Biochemist: This site on a terminase from Deinococci is mostly helical, with hydrophobic side chains scattered among polar and charged ones. How does a nanobody cover the former while satisfying the latter?

The target is MKELITTEQLQQGLKHYRRIARQDMLRAAETPHPDAFLKHAESRREVYALLGEHAEANDTQAVITRALELYRNLPFVTGTPEHEHPDIKGQENALENFFLLVGLDPKTRREARSKRVKLGDTP

The starting nanobody is QVQLQESGGGLVQAGGSLRLSCAASGRTSDFLGQGWYRQAPGKERELVATINIIGVTRYADSVRGRFTIARDNAKNTVYLQMNSLNPEDTAVYYCNAIKYDDSGFNLPDYWGQGTQVTVSS

Folding the sequences together gives this model.
Amino acid sequence: MKELITTEQLQQGLKHYRRIARQDMLRAAETPHPDAFLKHAESRREVYALLGEHAEANDTQAVITRALELYRNLPFVTGTPEHEHPDIKGQENALENFFLLVGLDPKTRREARSKRVKLGDTP
Amino acid sequence: QVQLQESGGGLVQAGGSLRLSCAASGRTSDFLGQGWYRQAPGKERELVATINIIGVTRYADSVRGRFTIARDNAKNTVYLQMNSLNPEDTAVYYCNAIKYDDSGFNLPDYWGQGTQVTVSS
């Protein structure tokens, strides 16, 4: 990354993402898979809150490093979220949305993803 | 389902300017990421410019200071203003967007069909 967004811009983006996740939680009952959709949105909101807390005491690069650690340690799953592990998929999506927010180099994201351990449960 | 349509490409002389437009079938405020890419013959598709969900822009080094990405949410359109064009800018330009699909669980990339930009000296 050539130029990093400020922690203020990062917090603004995370606040925006939390708002979207909360709106998704409120409408989940009207989706085809309410329980899975709710769990997915809840998991996204929790990741954004954790990263926002980290950003209160740390610069943008430190928050990126933390997000990459979380991403590397997240199990790789092969099922569909409406049937398998909507919480893990929600965490994954939140971290990937964060990488879009900060403009993380796609090569860095792909390398981090390739190191994840498969959960070993294929429906 | 999101459809993206580029327009504004064409032939232009070196030093000239061109504005590309990318119209979306859905609301651009729903996109988690948007950008412009280009592909010259025999080369890999490369990033030109991005605009994130809070409106912060980023540019490839080769276009910084000459190109400007902008978003108009009222028109569901993203623009690429290209100034001081040179022959090395010749490429097919593609619009990109990232948005949740209808399931709400997947974040696919959506691409336009591309618009040709040709810069002659």
């Amino acid at each position: 990354m050539k130029e990093l967004i400020t922690t203020e811009q990062l917090q603004q983006g995370l606040k925006h993402y939390r708002r979207i996740a909360r709106q998704d939680m409120l409408r989940a009952a009207e989706t085809p898979h309410p329980d899975a959709f709710l769990k997915h949105a809840e998991s996204r909101r929790e990741v954004y809150a954790l990263l926002g807390e980290h950003a209160e005491a740390n610069d943008t690069q430190a928050v990126i490093t933390r997000a990459l650690e979380l991403y590397r340690n997240l199990p790789f799953v092969t099922g569909t979220p409406e049937h398998e592990h909507p919480d893990i998929k929600g965490q994954e999506n939140a971290l990937e949305n964060f990488f879009l927010l900060v403009g993380l180099d796609p090569k860095t994201r792909r390398e981090a993803r390739s190191k994840r351990v498969k959960l070993g449960d294929t429906p | 389902q999101v459809q993206l349509q580029e327009s504004g490409g064409g032939l232009v002389q070196a030093g000239g300017s061109l504005r590309l437009s990318c119209a979306a079938s859905g609301r651009t405020s729903d996109f988690l990421g948007q950008g412009w890419y280009r592909q010259a013959p025999g080369k890999e598709r490369e990033l030109v410019a991005t605009i994130n969900i809070i409106g912060v822009t980023r540019y490839a080094d080769s276009v910084r200071g000459r190109f400007t990405i902008a978003r108009d949410n009222a028109k569901n359109t993203v623009y690429l203003q290209m100034n001081s064009l040179n022959p090395e800018d010749t490429a097919v330009y593609y619009c990109n967007a990232i948005k949740y699909d209808d399931s709400g669980f997947n974040l696919p990339d959506y691409w336009g069909q591309g618009t040709q930009v040709t810069v002659s000296s």

Structural biologist: Every structure and binding effect here is a computed estimate, and none is measured. Numbering is sequential along each chain, not by antibody convention. The reference is the best design so far.

Biochemist: Is the nanobody mutant S29D, L32K, I53V predicted to bind less well than the start?

Structural biologist: Yes, far less well. Originally, Leu32 in CDR1 meets target Tyr17 and Asn97, and Ile53 in CDR2 meets target His16 and Tyr17. The mutant cannot be placed reliably, so contacts offer no explanation.

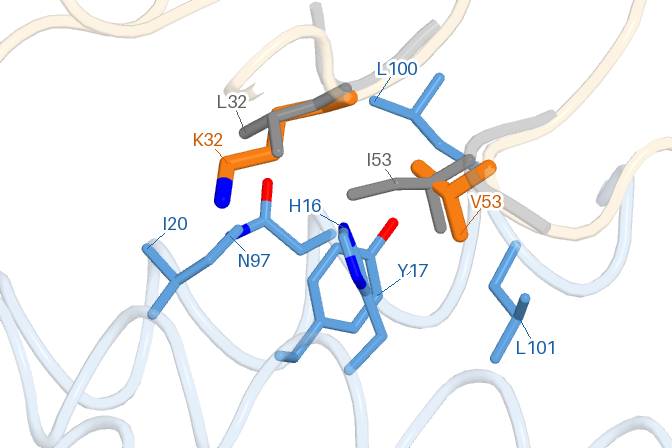
L32K and I53V, old side chains gray and new ones orange, with target His16, Tyr17 and Asn97 in blue. Only one of the repeated predictions is pictured each time, with dashes for its possible hydrogen bonds; some don't hold up in repeat predictions, and the text doesn't count them.

Biochemist: Does S29D with G33L reduce predicted affinity?

Structural biologist: No, it raises it greatly, and this becomes the reference. Position 29 makes no lasting contact either way. Leu33 grazes target Leu100, which binder Leu32 now also reaches, and binder Arg58 gains target Met1. Better hydrophobic cover may help, though neither substitution is isolated.

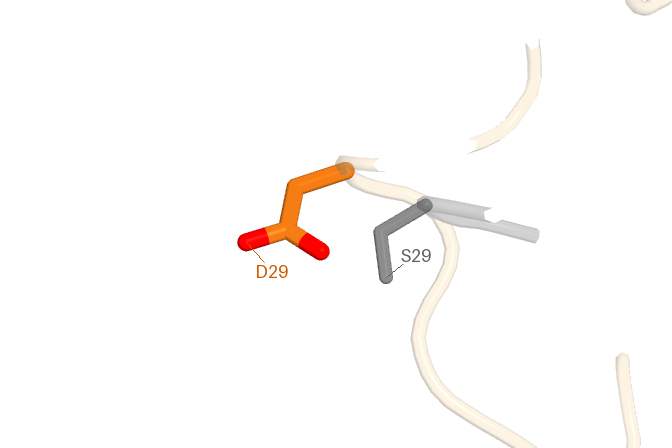
S29D, with no target residue near enough to draw.

Biochemist: Do Y100E and F105I tighten or loosen the modelled complex?

Structural biologist: They loosen it greatly. In CDR3, Tyr100 hydrogen-bonds to target Asn93 and Asn97. Glutamate trades that for a salt bridge to target Arg44, while approaching the like-charged Asp24. Phe105 lies against target Ala36, Phe37, His40, Pro81 and Glu82, whereas isoleucine keeps only Pro81 and Glu82.

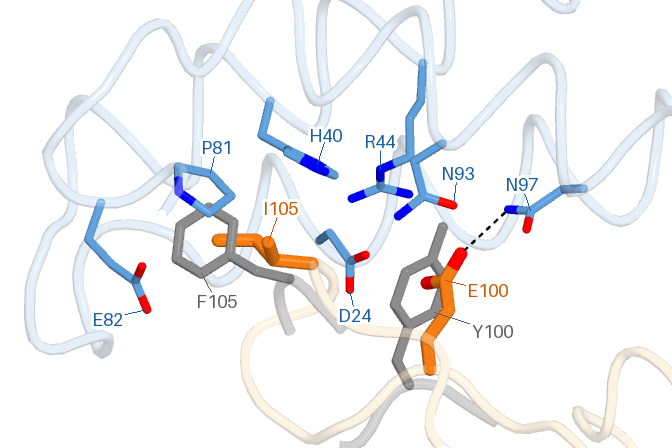
Y100E and F105I with target Asp24, His40, Arg44 and Glu82.

Biochemist: Is the L32I, N52L mutant expected to bind less well?

Structural biologist: Yes, less well. Ile32 keeps target Tyr17 and Asn97, but Leu52 in CDR2 cannot reproduce asparagine's hydrogen bond to the backbone of target Leu101. That loss may outweigh new hydrogen bonds elsewhere.

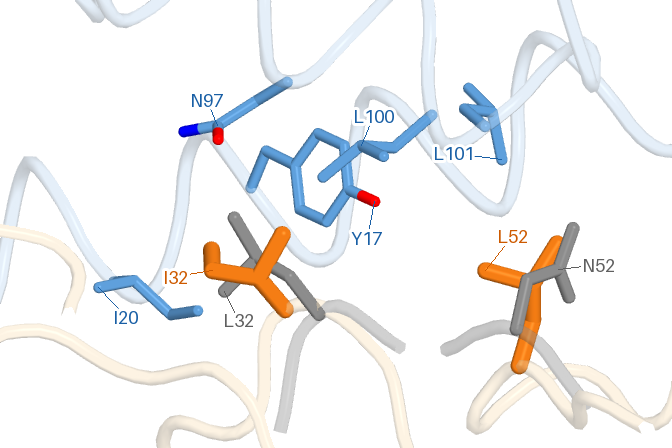
L32I and N52L with target Tyr17, Asn97 and Leu101.

Biochemist: Does I53V with T57P reduce computed affinity?

Structural biologist: No, it raises it, and both join the reference. Val53 retains target His16 and Tyr17, and position 57 has no stable contact before or after. Proline might stiffen CDR2, but the contacts don't explain the gain.

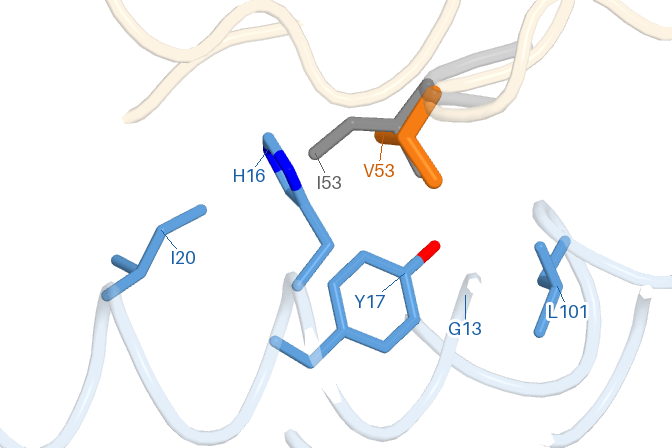
I53V with target His16 and Tyr17.

Biochemist: In the model, do V56L and G104Y tighten or loosen things?

Structural biologist: They loosen the complex considerably. Leu56 keeps target Ile5 and adds Gln9, but Tyr104 finds no lasting partner where glycine skimmed target Arg27, Phe37 and His40. Its bulk may disturb CDR3, since Tyr100 loses its hydrogen bond to target Asn93 and Phe105 loses target Pro81.

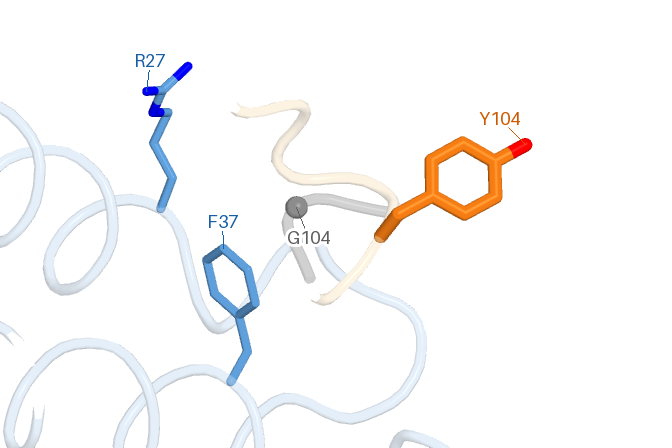
G104Y with target Arg27 and Phe37.

Biochemist: And is G104Y paired with L107Y predicted to bind less well?

Structural biologist: Yes, less well. Tyr104 now reaches target Glu82, Tyr107 rests against target Asn93, and binder Asp102 forms a salt bridge with target Arg27. However, binder Tyr100 loses its hydrogen bonds to target Asn93 and Asn97, apparently a poor exchange.

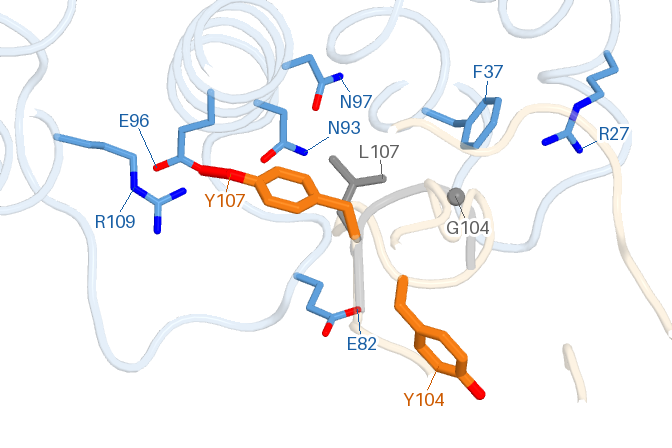
G104Y and L107Y with target Arg27, Glu82 and Asn93.

Biochemist: Do L33F and I98P reduce predicted affinity?

Structural biologist: Yes, sharply. Phe33 engages target Leu100 more fully than leucine does, but proline at the base of CDR3 gives up Ile98's contact with that same residue. The binder shifts, its Val56 leaving target Ile5. Either the larger ring or the constrained backbone could be responsible.

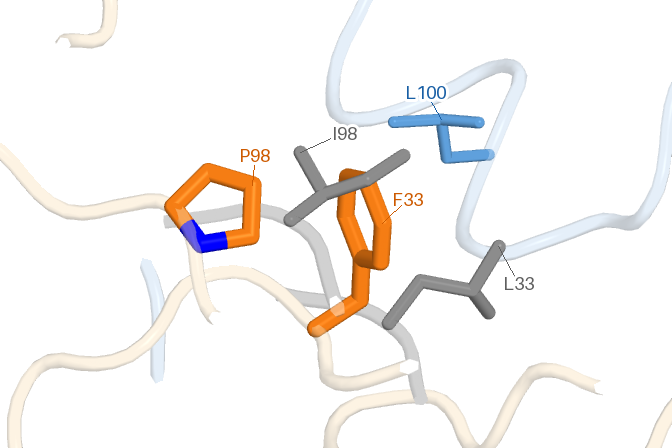
L33F and I98P with target Leu100.

Biochemist: With G104S and F105L, is the modelled complex tighter or looser?

Structural biologist: Much looser. Ser104 only brushes target Glu82. Leu105 gains backbone hydrogen bonds but loses target Ala36 and Pro81, and binder Tyr100 lets go of target Asn93. Leucine probably fills this space less well than a flat ring.

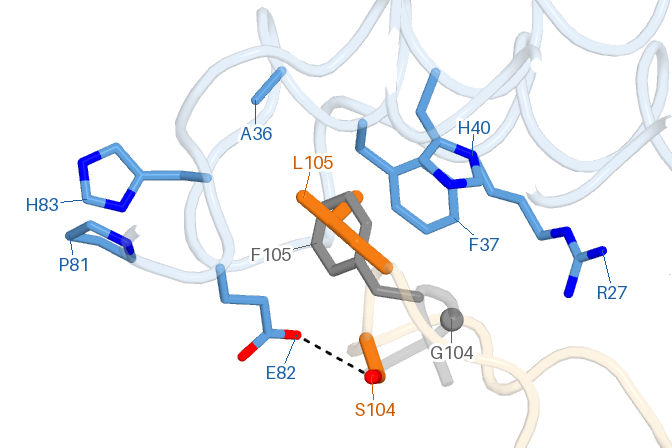
G104S and F105L with target Ala36, Phe37, His40, Pro81 and Glu82.

Biochemist: Should we expect the F31I, L32K, G55D mutant to bind less well?

Structural biologist: Yes, far less well. Lys32 keeps target Asn97 but loses Tyr17, while positions 31 and 55 have no persistent contacts in either version. So small a change in contacts leaves the drop unexplained.

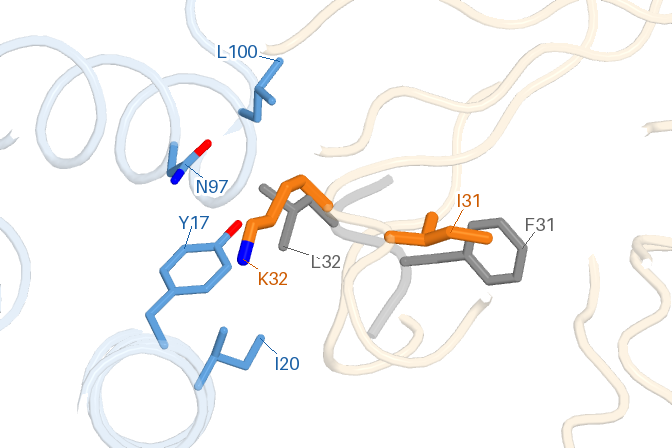
F31I and L32K with target Tyr17 and Asn97.

Biochemist: Do V53N, V56R and S103W reduce computed affinity?

Structural biologist: Yes, severely, and no dependable binding arrangement emerges. In the reference, Val53 covers target His16 and Tyr17, Val56 meets target Ile5, and Ser103 skims target Phe37. Polar replacements for the valines may suit those surfaces poorly, or tryptophan may not fit.

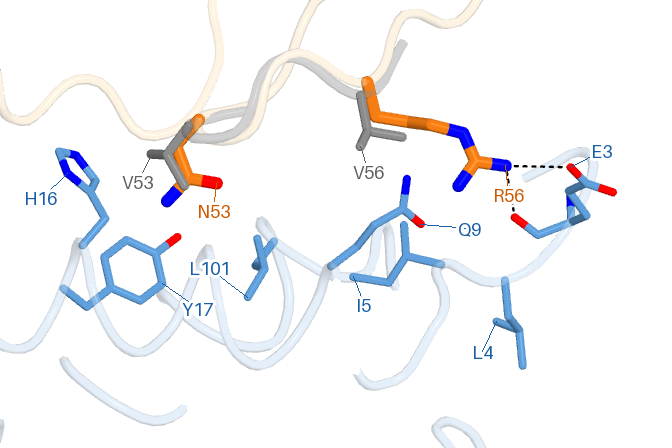
V53N and V56R with target Ile5, His16 and Tyr17.

Biochemist: Do D30Q and N52I tighten or loosen the predicted complex?

Structural biologist: They loosen it greatly. Gln30 exchanges a salt bridge with target Arg19 for a hydrogen bond to target Gln23. Ile52, like leucine earlier, touches target Leu101 without bonding to its backbone, and binder Ile54 loses that residue. The repetition suggests Asn52 helps seat CDR2.

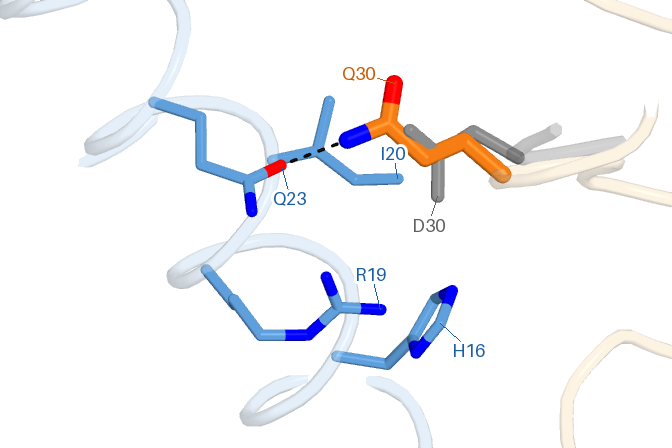
D30Q with target Arg19, Ile20 and Gln23.

Biochemist: Is the I54V, S103G, F105Y mutant predicted to bind less well?

Structural biologist: Yes, less well. The shorter Val54 keeps target Gln12 but loses Gln9 and Leu101, and Gly103 loses a faint touch on target Phe37. Tyr105 holds only target Phe37 and Glu82, so its hydroxyl may be awkward there.

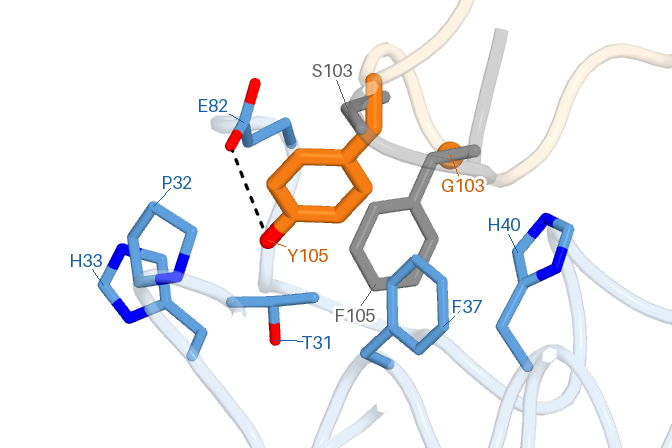
S103G and F105Y with target Phe37, His40 and Glu82, the old binder overlaid on the new pose.

Biochemist: Do L32K, K99G and P108V reduce modelled affinity?

Structural biologist: No, they raise it, giving a new reference. Lys32 again keeps only target Asn97, and positions 99 and 108 remain without stable contacts. Binder Leu33 and Asn52 settle against target Leu100 and Leu101 respectively, although Tyr100 loses target Arg44 and its hydrogen bond to Asn93. Since L32K also appears in two much poorer mutants, its companions probably matter, here perhaps by reshaping CDR3.

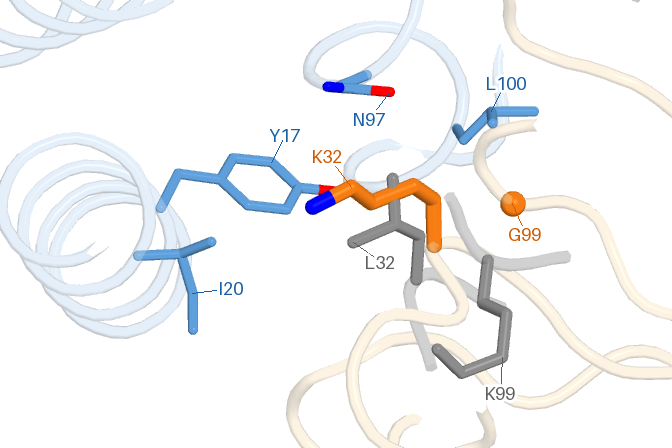
L32K and K99G with target Tyr17, Asn97 and Leu100.

Biochemist: In the model, do K32Y, F105S and L107T tighten or loosen the complex?

Structural biologist: They loosen it greatly. Tyr32 adds target Tyr17 and Ile20, but Ser105 replaces the ring's broad contact with a glancing one at target Glu82, and Thr107 merely brushes target Asn97. The binder shifts, and its Arg58 loses the hydrogen bond to target Glu3. Losing the ring is a likely cause.

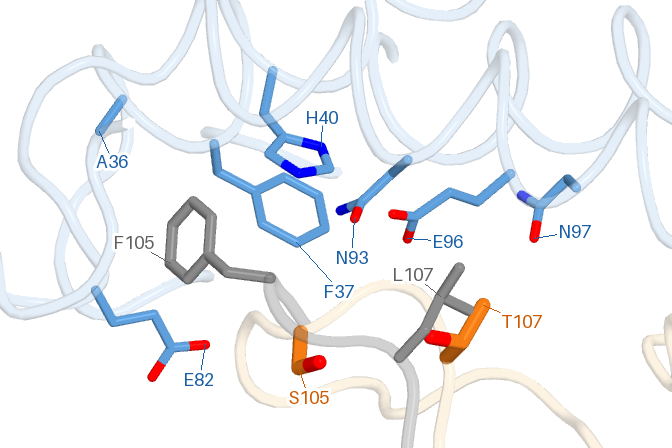
F105S and L107T with target Phe37, His40, Glu82 and Asn97.

Biochemist: Does I98V with S103G reduce predicted affinity?

Structural biologist: No, it leaves it about the same, so the reference stays. Val98 still meets target Leu100, and Gly103 still grazes target Phe37, so the trimmed atoms seem dispensable.

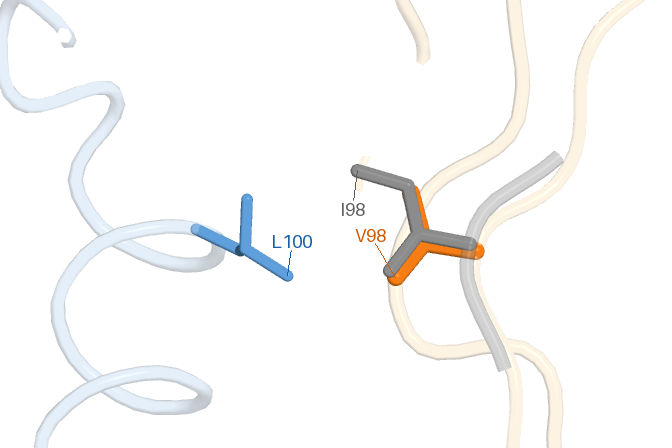
I98V with target Leu100.

Biochemist: Which design comes out best overall?

Structural biologist: The one carrying S29D, L32K, G33L, I53V, T57P, K99G and P108V. It has a confidently modelled interface and is predicted to bind far better than the start. It contains every substitution of the unsuccessful first mutant, which shows how much context matters.

Its sequence is QVQLQESGGGLVQAGGSLRLSCAASGRTDDFKLQGWYRQAPGKERELVATINVIGVPRYADSVRGRFTIARDNAKNTVYLQMNSLNPEDTAVYYCNAIGYDDSGFNLVDYWGQGTQVTVSS

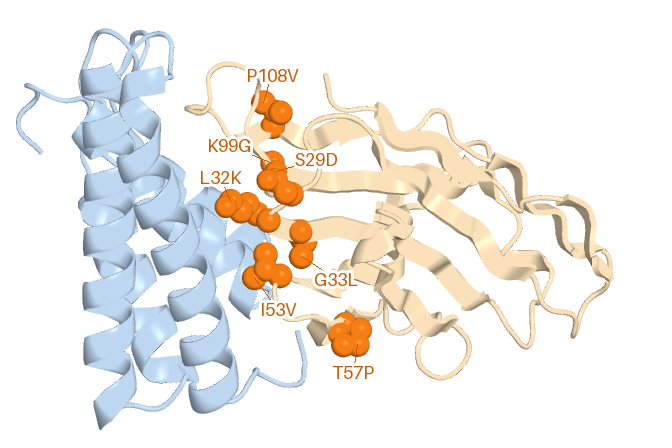
The final complex, target pale blue and binder pale orange, with side chains that differ from the start as orange spheres.

Biochemist: So what does this target want from a binder?

Structural biologist: The predictions favor hydrophobic cover held by hydrogen bonds, though grouped substitutions make each role an inference. The cover comes from binder Phe105 between target Phe37, His40 and Pro81, from binder Leu33 and isoleucine or valine at 98 against target Leu100, and from binder Val53, Ile54 and Val56 along the target's N-terminal stretch. For hydrogen bonds, they favor binder Asn52 and Arg58 facing the target's backbone, and Tyr100 facing target Asn97. They disfavor mutants that replace Phe105 or Tyr100, make position 52 aliphatic, make 53 and 56 polar, or put proline at 98 or tyrosine at 104, even when new contacts appear elsewhere.